# Shaping a nanobody against bile acid 7-dehydroxylase 1/3

A methionine, with its long, flexible, hydrophobic side chain, sat beside an aspartate in a helical stretch of the target, bile acid 7-dehydroxylase 1/3 from Eubacteriales. The sequence used may be a single domain of that protein.

Target sequence: MTKSLARELGRSGIRVNAVAPGVTRTDMVAALPAEIVERISAPIPLGRIGEPEEVANVFLFLASDLSSYVTGTVISVDGAAQT

The binder was a nanobody of 125 residues.

Starting design: QVQLVETGGGLVQAGGSLRLSCAASGRTSRINFMAWFRQAPGTEREFVALITIRGTPFYADSVKGRFVISRDNDKNMAYLQMNSLKSEDTAIYYCGALRFGYDSSGRPVGGFDYWGQGTQVTVSS

Co-folded model of the target and the binder:
Amino acid sequence: MTKSLARELGRSGIRVNAVAPGVTRTDMVAALPAEIVERISAPIPLGRIGEPEEVANVFLFLASDLSSYVTGTVISVDGAAQT
Amino acid sequence: QVQLVETGGGLVQAGGSLRLSCAASGRTSRINFMAWFRQAPGTEREFVALITIRGTPFYADSVKGRFVISRDNDKNMAYLQMNSLKSEDTAIYYCGALRFGYDSSGRPVGGFDYWGQGTQVTVSS
Repeated sequence: MTKSLARELGRSGIRVNAVAPGVTRTDMVAALPAEIVERISAPIPLGRIGEPEEVANVFLFLASDLSSYVTGTVISVDGAAQT
Repeated sequence: QVQLVETGGGLVQAGGSLRLSCAASGRTSRINFMAWFRQAPGTEREFVALITIRGTPFYADSVKGRFVISRDNDKNMAYLQMNSLKSEDTAIYYCGALRFGYDSSGRPVGGFDYWGQGTQVTVSS
């Protein structure tokens, strides 16, 4: 979907990208007991859940001119968790 | 835009069983976690159980060995089998879903929680 839409809109100068976050400290995750958070974090290679700011920074990069030649991609921000 | 509807609540005697169901509808791709929380009057909402997209369950200590969470990813359903119920289990049970990802237009669809309206479970002694 991202790639096909990016191909259609690229002729109009419109970039299309997406961010796929992993486990992130949302309100629900923050309400979990710390022991549960540790256990869901264990398979994450970076060893922790992500913060909302870390996902937001990638979105800002993709929305900015710093990524002006980037279109049609999905960037995983998941600590290499494979999700 | 994910809607969650809980069913299966009701009145049950201590020691009895209930099975709660949670149906997710709408934009249900990338629902990574489905979870149950509960809230009794005058208390904060407390975690009960969580199940990952791969089917790995996690439980609060207070329900381990009595409750079983499961999910059917094809039907976007989560279930909570509640056995050996105690009066302390009396609460409104809320289904929650955590959805991650962004759609093809770049809109954020990850990192957002969705909650149902809840279903009452009452355990009588």

Each trial changed the best design so far and was compared with it. All structures and shifts in binding were predicted by computation, and none was confirmed by measurement. Numbering is sequential along each chain and follows no antibody scheme.

## The binder's CDR loops

Trial 1 made two changes in CDR3, F100Q and G106T, and the predicted outcome was roughly unchanged affinity. An aromatic ring became a polar amide, and a flexible glycine became a branched threonine. Neither the starting design nor this variant could be placed confidently on the target, so there were no contacts to compare. The starting design was retained.

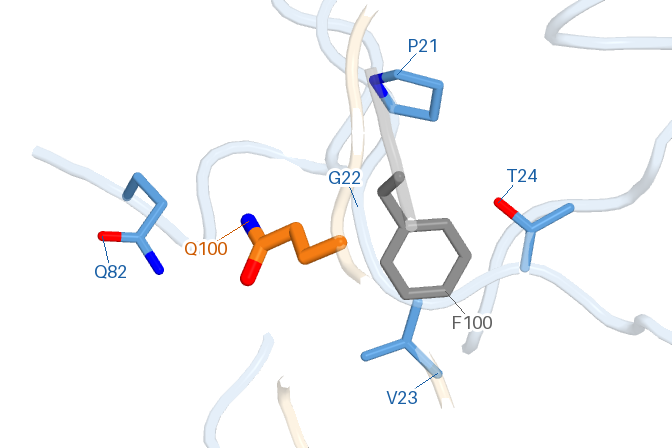
F100Q near target P21, G22, V23, T24 and Q82, with the old side chain gray, the new one orange and target residues blue. Only one of the repeated predictions is pictured each time, with dashes for its possible hydrogen bonds; only those that persist from model to model count as bonds in the text.

Trial 2 combined F33Y in CDR1 with D113E in CDR3, and the computed verdict was an impaired binder. Both changes were conservative, adding a hydroxyl to a ring and lengthening an acidic side chain. With the binding geometry still uncertain, contacts could not explain the loss, and the pair was dropped.

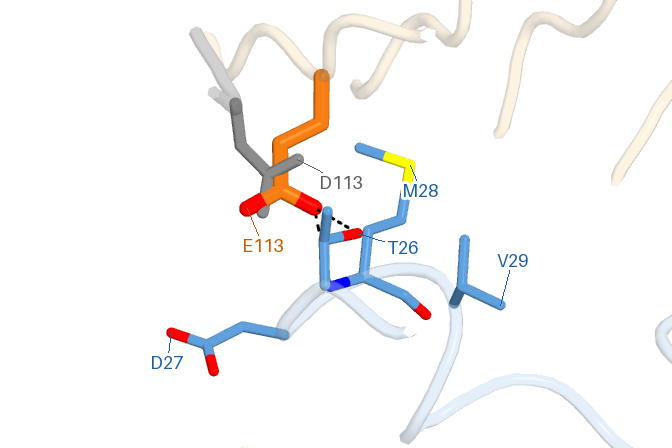
D113E with target T26, D27, M28 and V29.

Trial 3 introduced G110A and Y114R in CDR3, which together were predicted to be detrimental to binding. One added a methyl group, and the other traded an aromatic ring for a positive charge. No reliable complex emerged to show which mattered, and neither was kept.

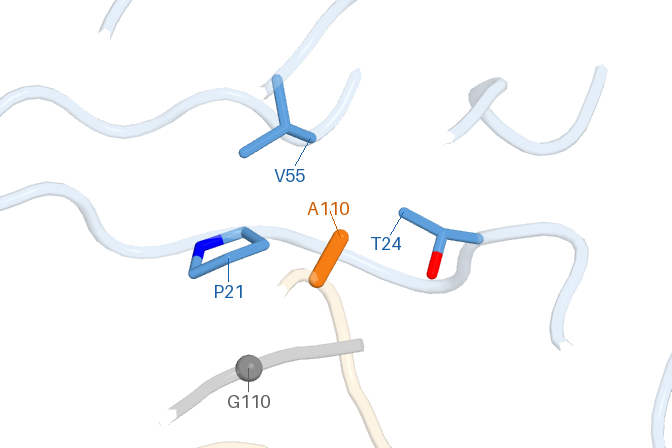
G110A with target P21, T24 and V55.

Trial 4 made the CDR3 change S105T, and modelled binding moved neither up nor down to any real extent. Threonine preserved the hydroxyl and added a methyl group, but the nanobody's placement remained unresolved. The starting design was still the best design so far.

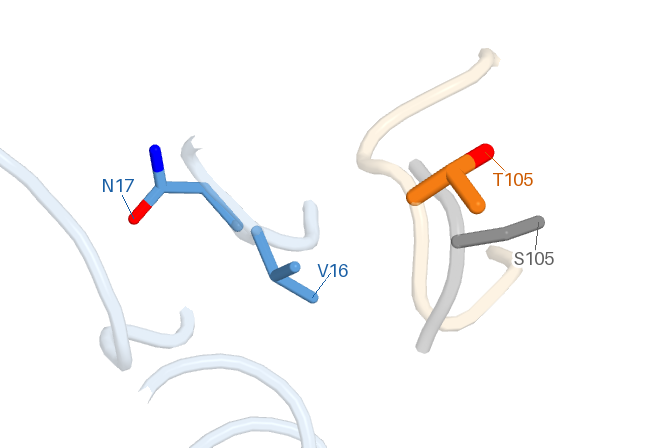
S105T with target V16 and N17.

## CDR3 and the target stretch from G22 to M28

Trial 5 changed CDR3 with G111N, and the predicted outcome was a gain of affinity. For the first time, the nanobody had a well-defined position. Binder N111 formed hydrogen bonds to the backbone of target G22 and T24, and it also bonded to the T24 side chain and rested against it.

Loops often leave backbone groups free, and an asparagine amide can both donate and accept hydrogen bonds. It probably gave CDR3 a foothold that glycine, lacking a side chain, could not offer. G111N was carried forward.

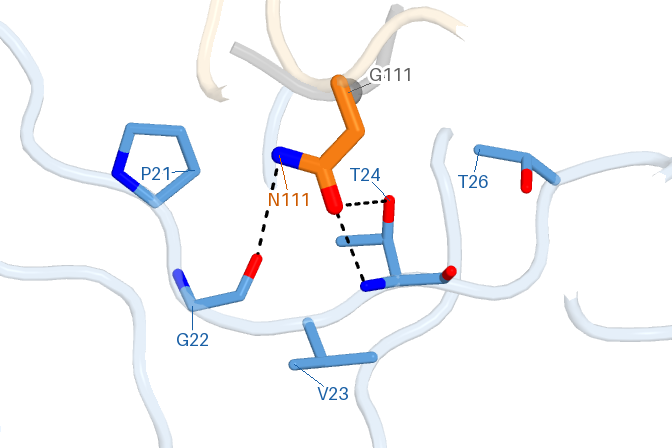
G111N with target P21, G22, V23, T24 and T26.

Trial 6 paired F58Q in CDR2 with D113Q in CDR3, and the computed verdict was a severely impaired binder. Binder F58 had lain against I36, R39 and I40 on a target helix. Binder D113 had hydrogen-bonded to target T26 and to the backbone of D27 and M28, while pressing against T26 and M28.

With both replaced by glutamine, the complex could no longer be modelled with confidence. A hydrophobic contact and a polar network had been disturbed at once, so neither change could take the blame alone. Both were discarded.

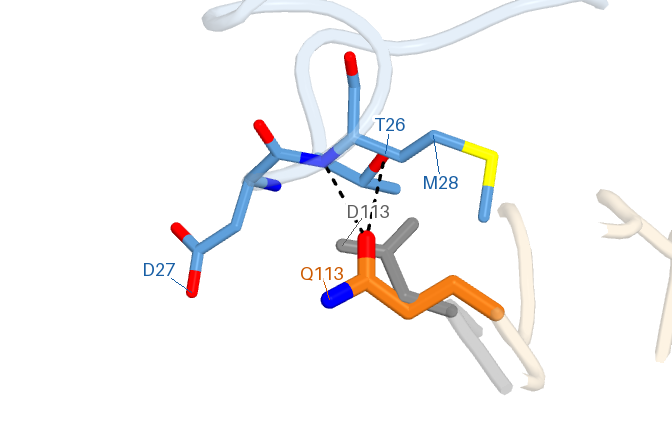
D113Q with target T26, D27 and M28.

## The margins of the interface

Trial 7 brought Y59Q into CDR2 and F112S into CDR3, and as far as predicted binding went, the pair was highly beneficial. Binder Y59 had only grazed target I36, and Q59 grazed I36 and R39. Binder F112 had made no lasting contact, while S112 brushed target T26.

These faint contacts did not explain so large a gain. Elsewhere, binder L98 came to rest on target V23 and binder F100 on target F59, while binder P108 left target V19 and binder N111 lost its bond to the T24 backbone. Removing bulky rings may have let the loops settle differently. Both changes were carried forward, with their separate contributions unknown.

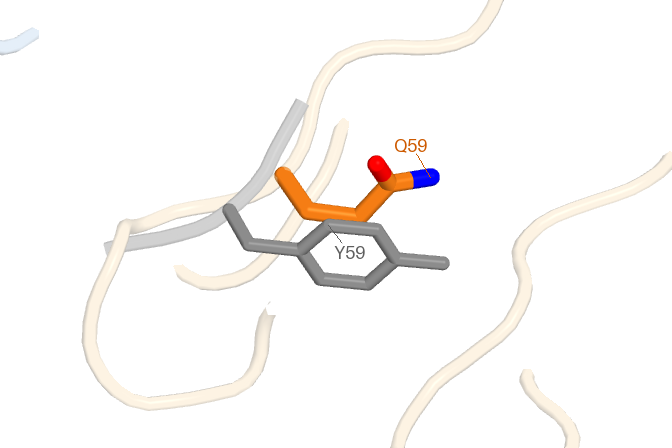
Y59Q, with no target residue close enough to be drawn.

Trial 8 tested I53R in CDR2, and modelled binding moved downward from the best design so far. Neither residue made steady contact with the target, so the contacts offered no explanation. A long, charged side chain may have suited the binder's own loop less well. Isoleucine stayed.

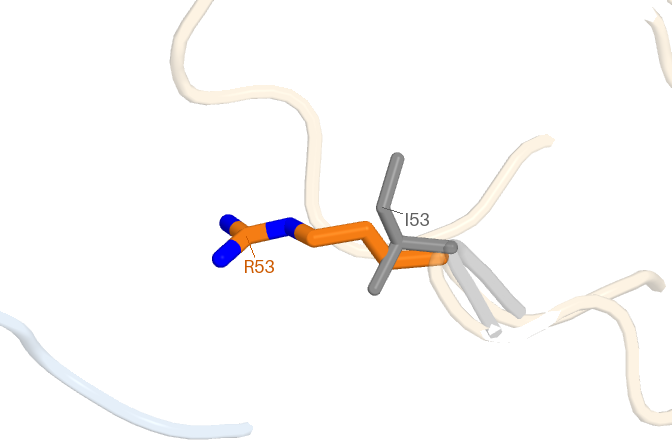
I53R, with no target residue near enough to appear.

## The target's helices

Trial 9 made the single CDR3 change D113H, and the predicted outcome was a large loss of affinity. Aspartate's hydrogen bonds to target T26 and the D27 and M28 backbone gave way to a complex with no dependable geometry.

Backbone NH groups at the start of a helix are good partners for a small carboxylate. That fit probably outweighed the nearby negative charge of target D27, and a bulkier, mostly neutral histidine would struggle to reproduce it. D113 was retained.

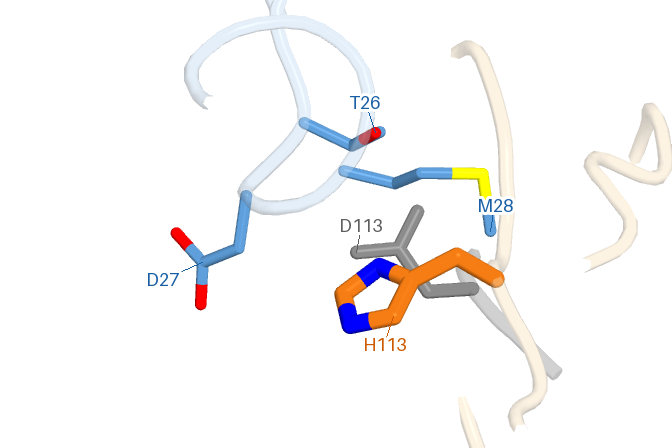
D113H with target T26, D27 and M28.

Trial 10 combined F58N with D113T, and the computed verdict was a greatly impaired binder. Binder N58 reached target I36 but lacked the ring's contacts with R39 and I40. Binder T113 lay against target D27 and M28 without aspartate's hydrogen bonds.

The nanobody also shifted: its F33 moved from target V29 to V23 and I40, and its L98 from target V23 and T26 to M28. The new packing apparently could not replace what had been lost, and neither change was kept.

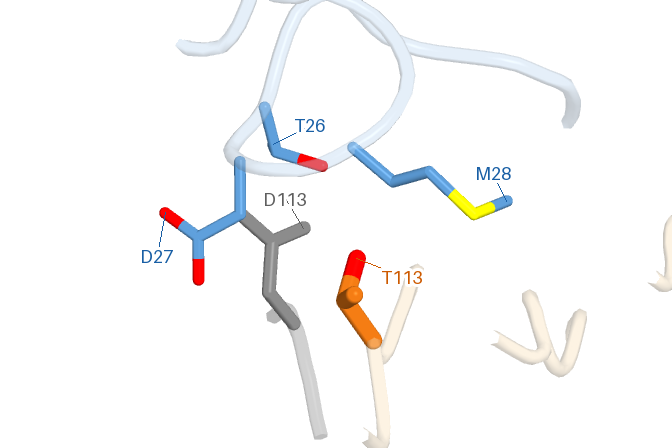
D113T with target T26, D27 and M28.

## The target loop around T24

Trial 11 introduced N32S in CDR1 and N111S in CDR3, a pair predicted to be detrimental to binding. Binder N32 had skimmed target P21, G22 and V23, whereas S32 skimmed only V23. Binder S111 bonded to the backbone of target G22 and T24, but its own backbone now supplied the bond to T24 in place of the amide.

Binder F100 moved from target F59 to G22 and V23, binder Y102 picked up F59, and binder F58 lost target I40. Serine's shorter reach may have prompted this rearrangement, although N32S could have contributed. Both asparagines stayed.

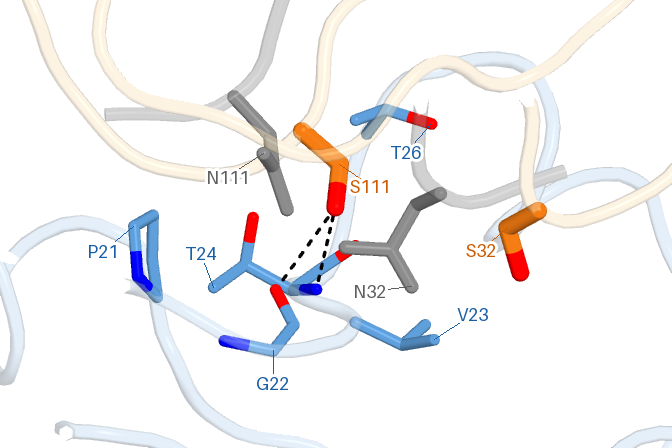
N111S and N32S with target P21, G22, V23, T24 and T26.

Trial 12 made F100I and N111H in CDR3, and per the model, binding moved downward. Binder F100 had packed against target P21 and F59, while the smaller I100 only brushed P21. Binder H111 kept the bond to the target G22 backbone and leaned on G22 and V23, but like serine it bonded to T24 through its own backbone.

Binder R107 gained target F59 and binder P108 gained target P21, while binder L98 lost target V23. Losing either the phenyl ring or the amide could have caused the decline, and the pair was dropped.

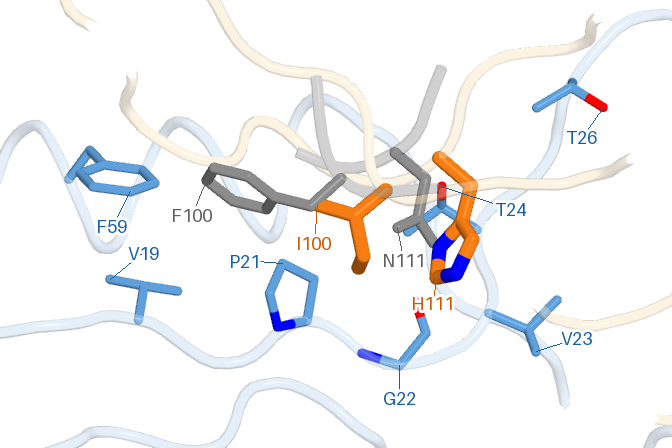
N111H and F100I with target residues including P21, G22, V23, T24 and F59.

Trial 13 paired P108L with N111I in CDR3, and the predicted outcome was a large loss of affinity. Binder P108 had rested on target F59, whereas L108 met V23. Binder I111 packed against target V23, V29 and I40, but its hydrocarbon side chain could not hydrogen-bond to the loop.

The nanobody moved, its F33 leaving target M28 and V29 for I36 and I40. The loss of polar anchoring, of proline's rigidity, or of both probably let it slide. Neither change was kept.

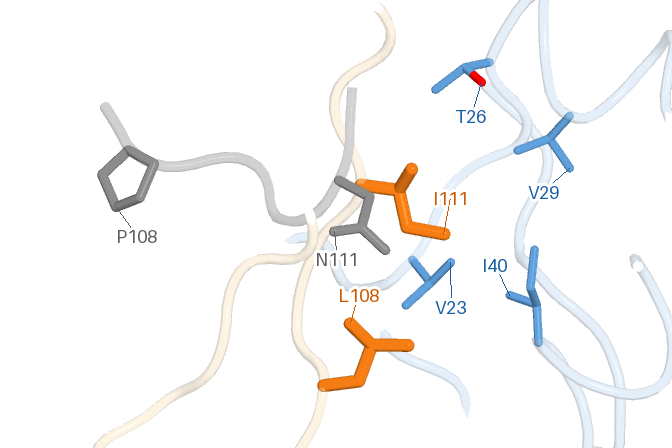
N111I and P108L with target V23, T26, V29 and I40, the old binder laid onto the new pose.

Trial 14 combined P108L with N111L, and the computed verdict was again a severely impaired binder. Binder L108 met target V23, and binder L111 touched V23 and I40 with no hydrogen bonds. The nanobody shifted in a similar way, suggesting that the branching of the hydrophobic side chain mattered little. Because both variants contained P108L, neither isolated position 111. This pair was also discarded.

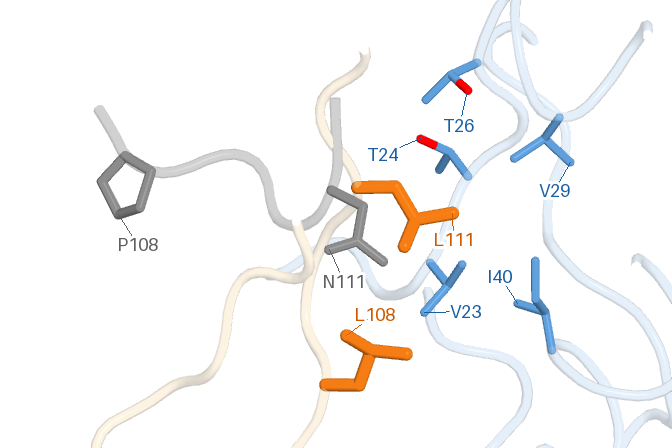
N111L and P108L with target V23, T24, T26, V29 and I40, the old binder laid onto the new pose.

## Where CDR1 and CDR3 met the target

Trial 15 made the CDR1 change R30T, which was predicted to be detrimental to binding. Binder R30 had hydrogen-bonded to the backbone of V19 in a target strand, whereas T30 had no persistent contact. Threonine was probably too short to span the gap, and arginine stayed.

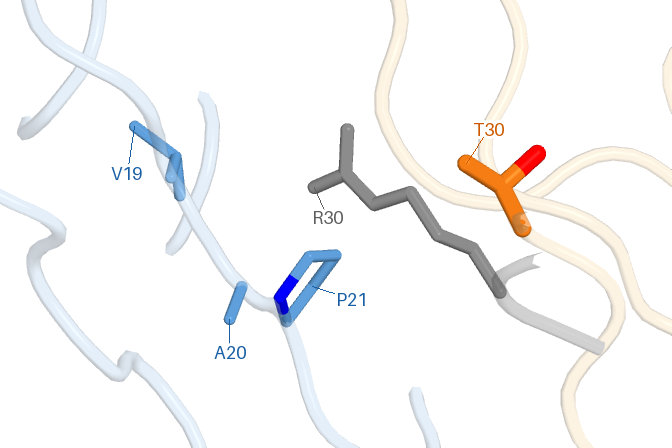
R30T with target V19, A20 and P21.

Trial 16 joined F33M in CDR1 with G110R in CDR3, and modelled binding moved upward. Binder F33 had lain against target M28 and V29, while M33 settled against V23 and I40. Binder G110 had lightly touched target P21, V55 and F59, but R110 found no steady partner.

Elsewhere, binder Y102 gained a hydrogen bond to target T2, binder F100 exchanged target P21 for G22 and V23, and binder L98 lost target V23 and V29. Flexible methionine may have fitted the hydrophobic surface better, or replacing glycine may have reshaped CDR3. Both changes were carried forward.

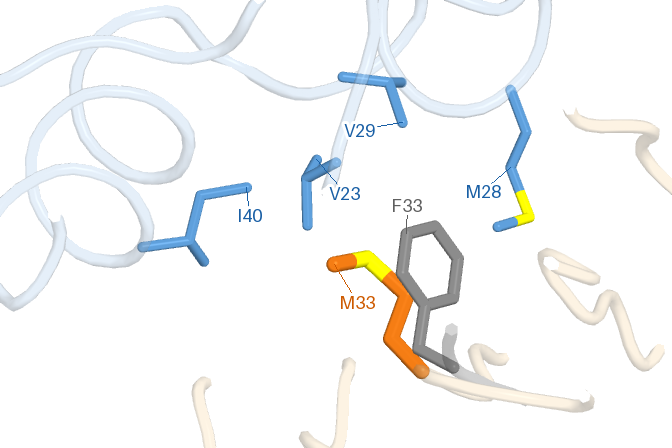
F33M with target V23, M28, V29 and I40.

Trial 17 combined the reversal M33F with N111L, and the predicted outcome was a large loss of affinity. Binder M33 had contacted target V23 and I40, and binder N111 had bonded to target G22 and T24, but the variant could not be placed reliably. Phenylalanine at position 33 had allowed a well-defined complex earlier, so the missing amide was the likelier cause, though it was not isolated. Neither change was kept.

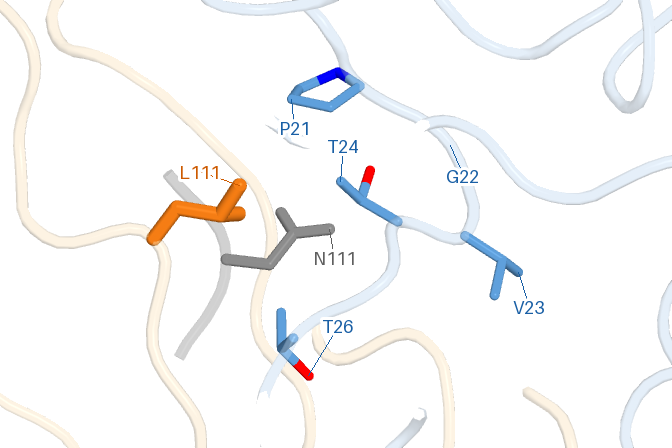
N111L with target P21, G22, V23, T24 and T26.

## The interface as a whole

The best design overall came from trial 16 and carried F33M, Y59Q, G110R, G111N and F112S. It had a confidently modelled interface and was predicted to bind far better than the start.

Final design: QVQLVETGGGLVQAGGSLRLSCAASGRTSRINMMAWFRQAPGTEREFVALITIRGTPFQADSVKGRFVISRDNDKNMAYLQMNSLKSEDTAIYYCGALRFGYDSSGRPVRNSDYWGQGTQVTVSS

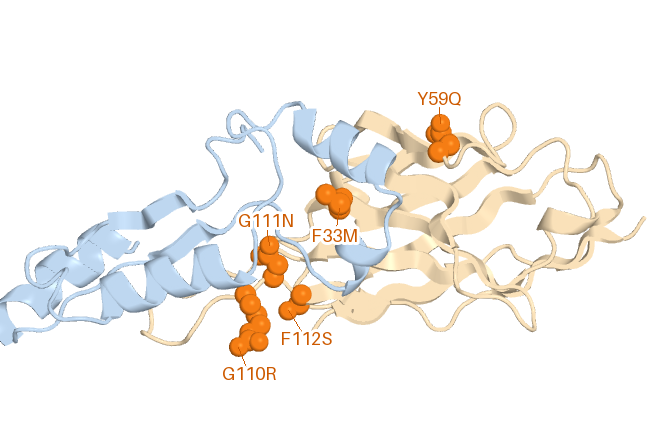
The whole final complex, with the target pale blue, the binder pale orange and the side chains that differ from the start as orange spheres.

The predictions favored polar anchors in the binder's CDR3: an asparagine at 111 for target G22 and T24, and an aspartate at 113 for target T26 and the backbone of D27 and M28. Every variant that replaced either residue fared worse, although most carried a second change.

Around these anchors, the predictions favored hydrophobic side chains. Binder M33 met target V23 and I40, binder F58 covered target I36, R39 and I40, binder F100 lay on target G22 and V23, and binder P108 rested on target F59. Framework residues, never varied, also took part, with binder F37 and W115 meeting the target's methionine, M28, and binder F47 meeting target L32, P33 and I36. At the margins, glutamine at 59 and serine at 112 were jointly preferred to aromatic rings.

The changes to avoid, by the same predictions, were replacing binder D113, putting hydrophobic residues at 111, and substituting polar amides for the ring at 58. Binder R30 and I53 were also preferred to the replacements tried, even though neither was among the final contacts.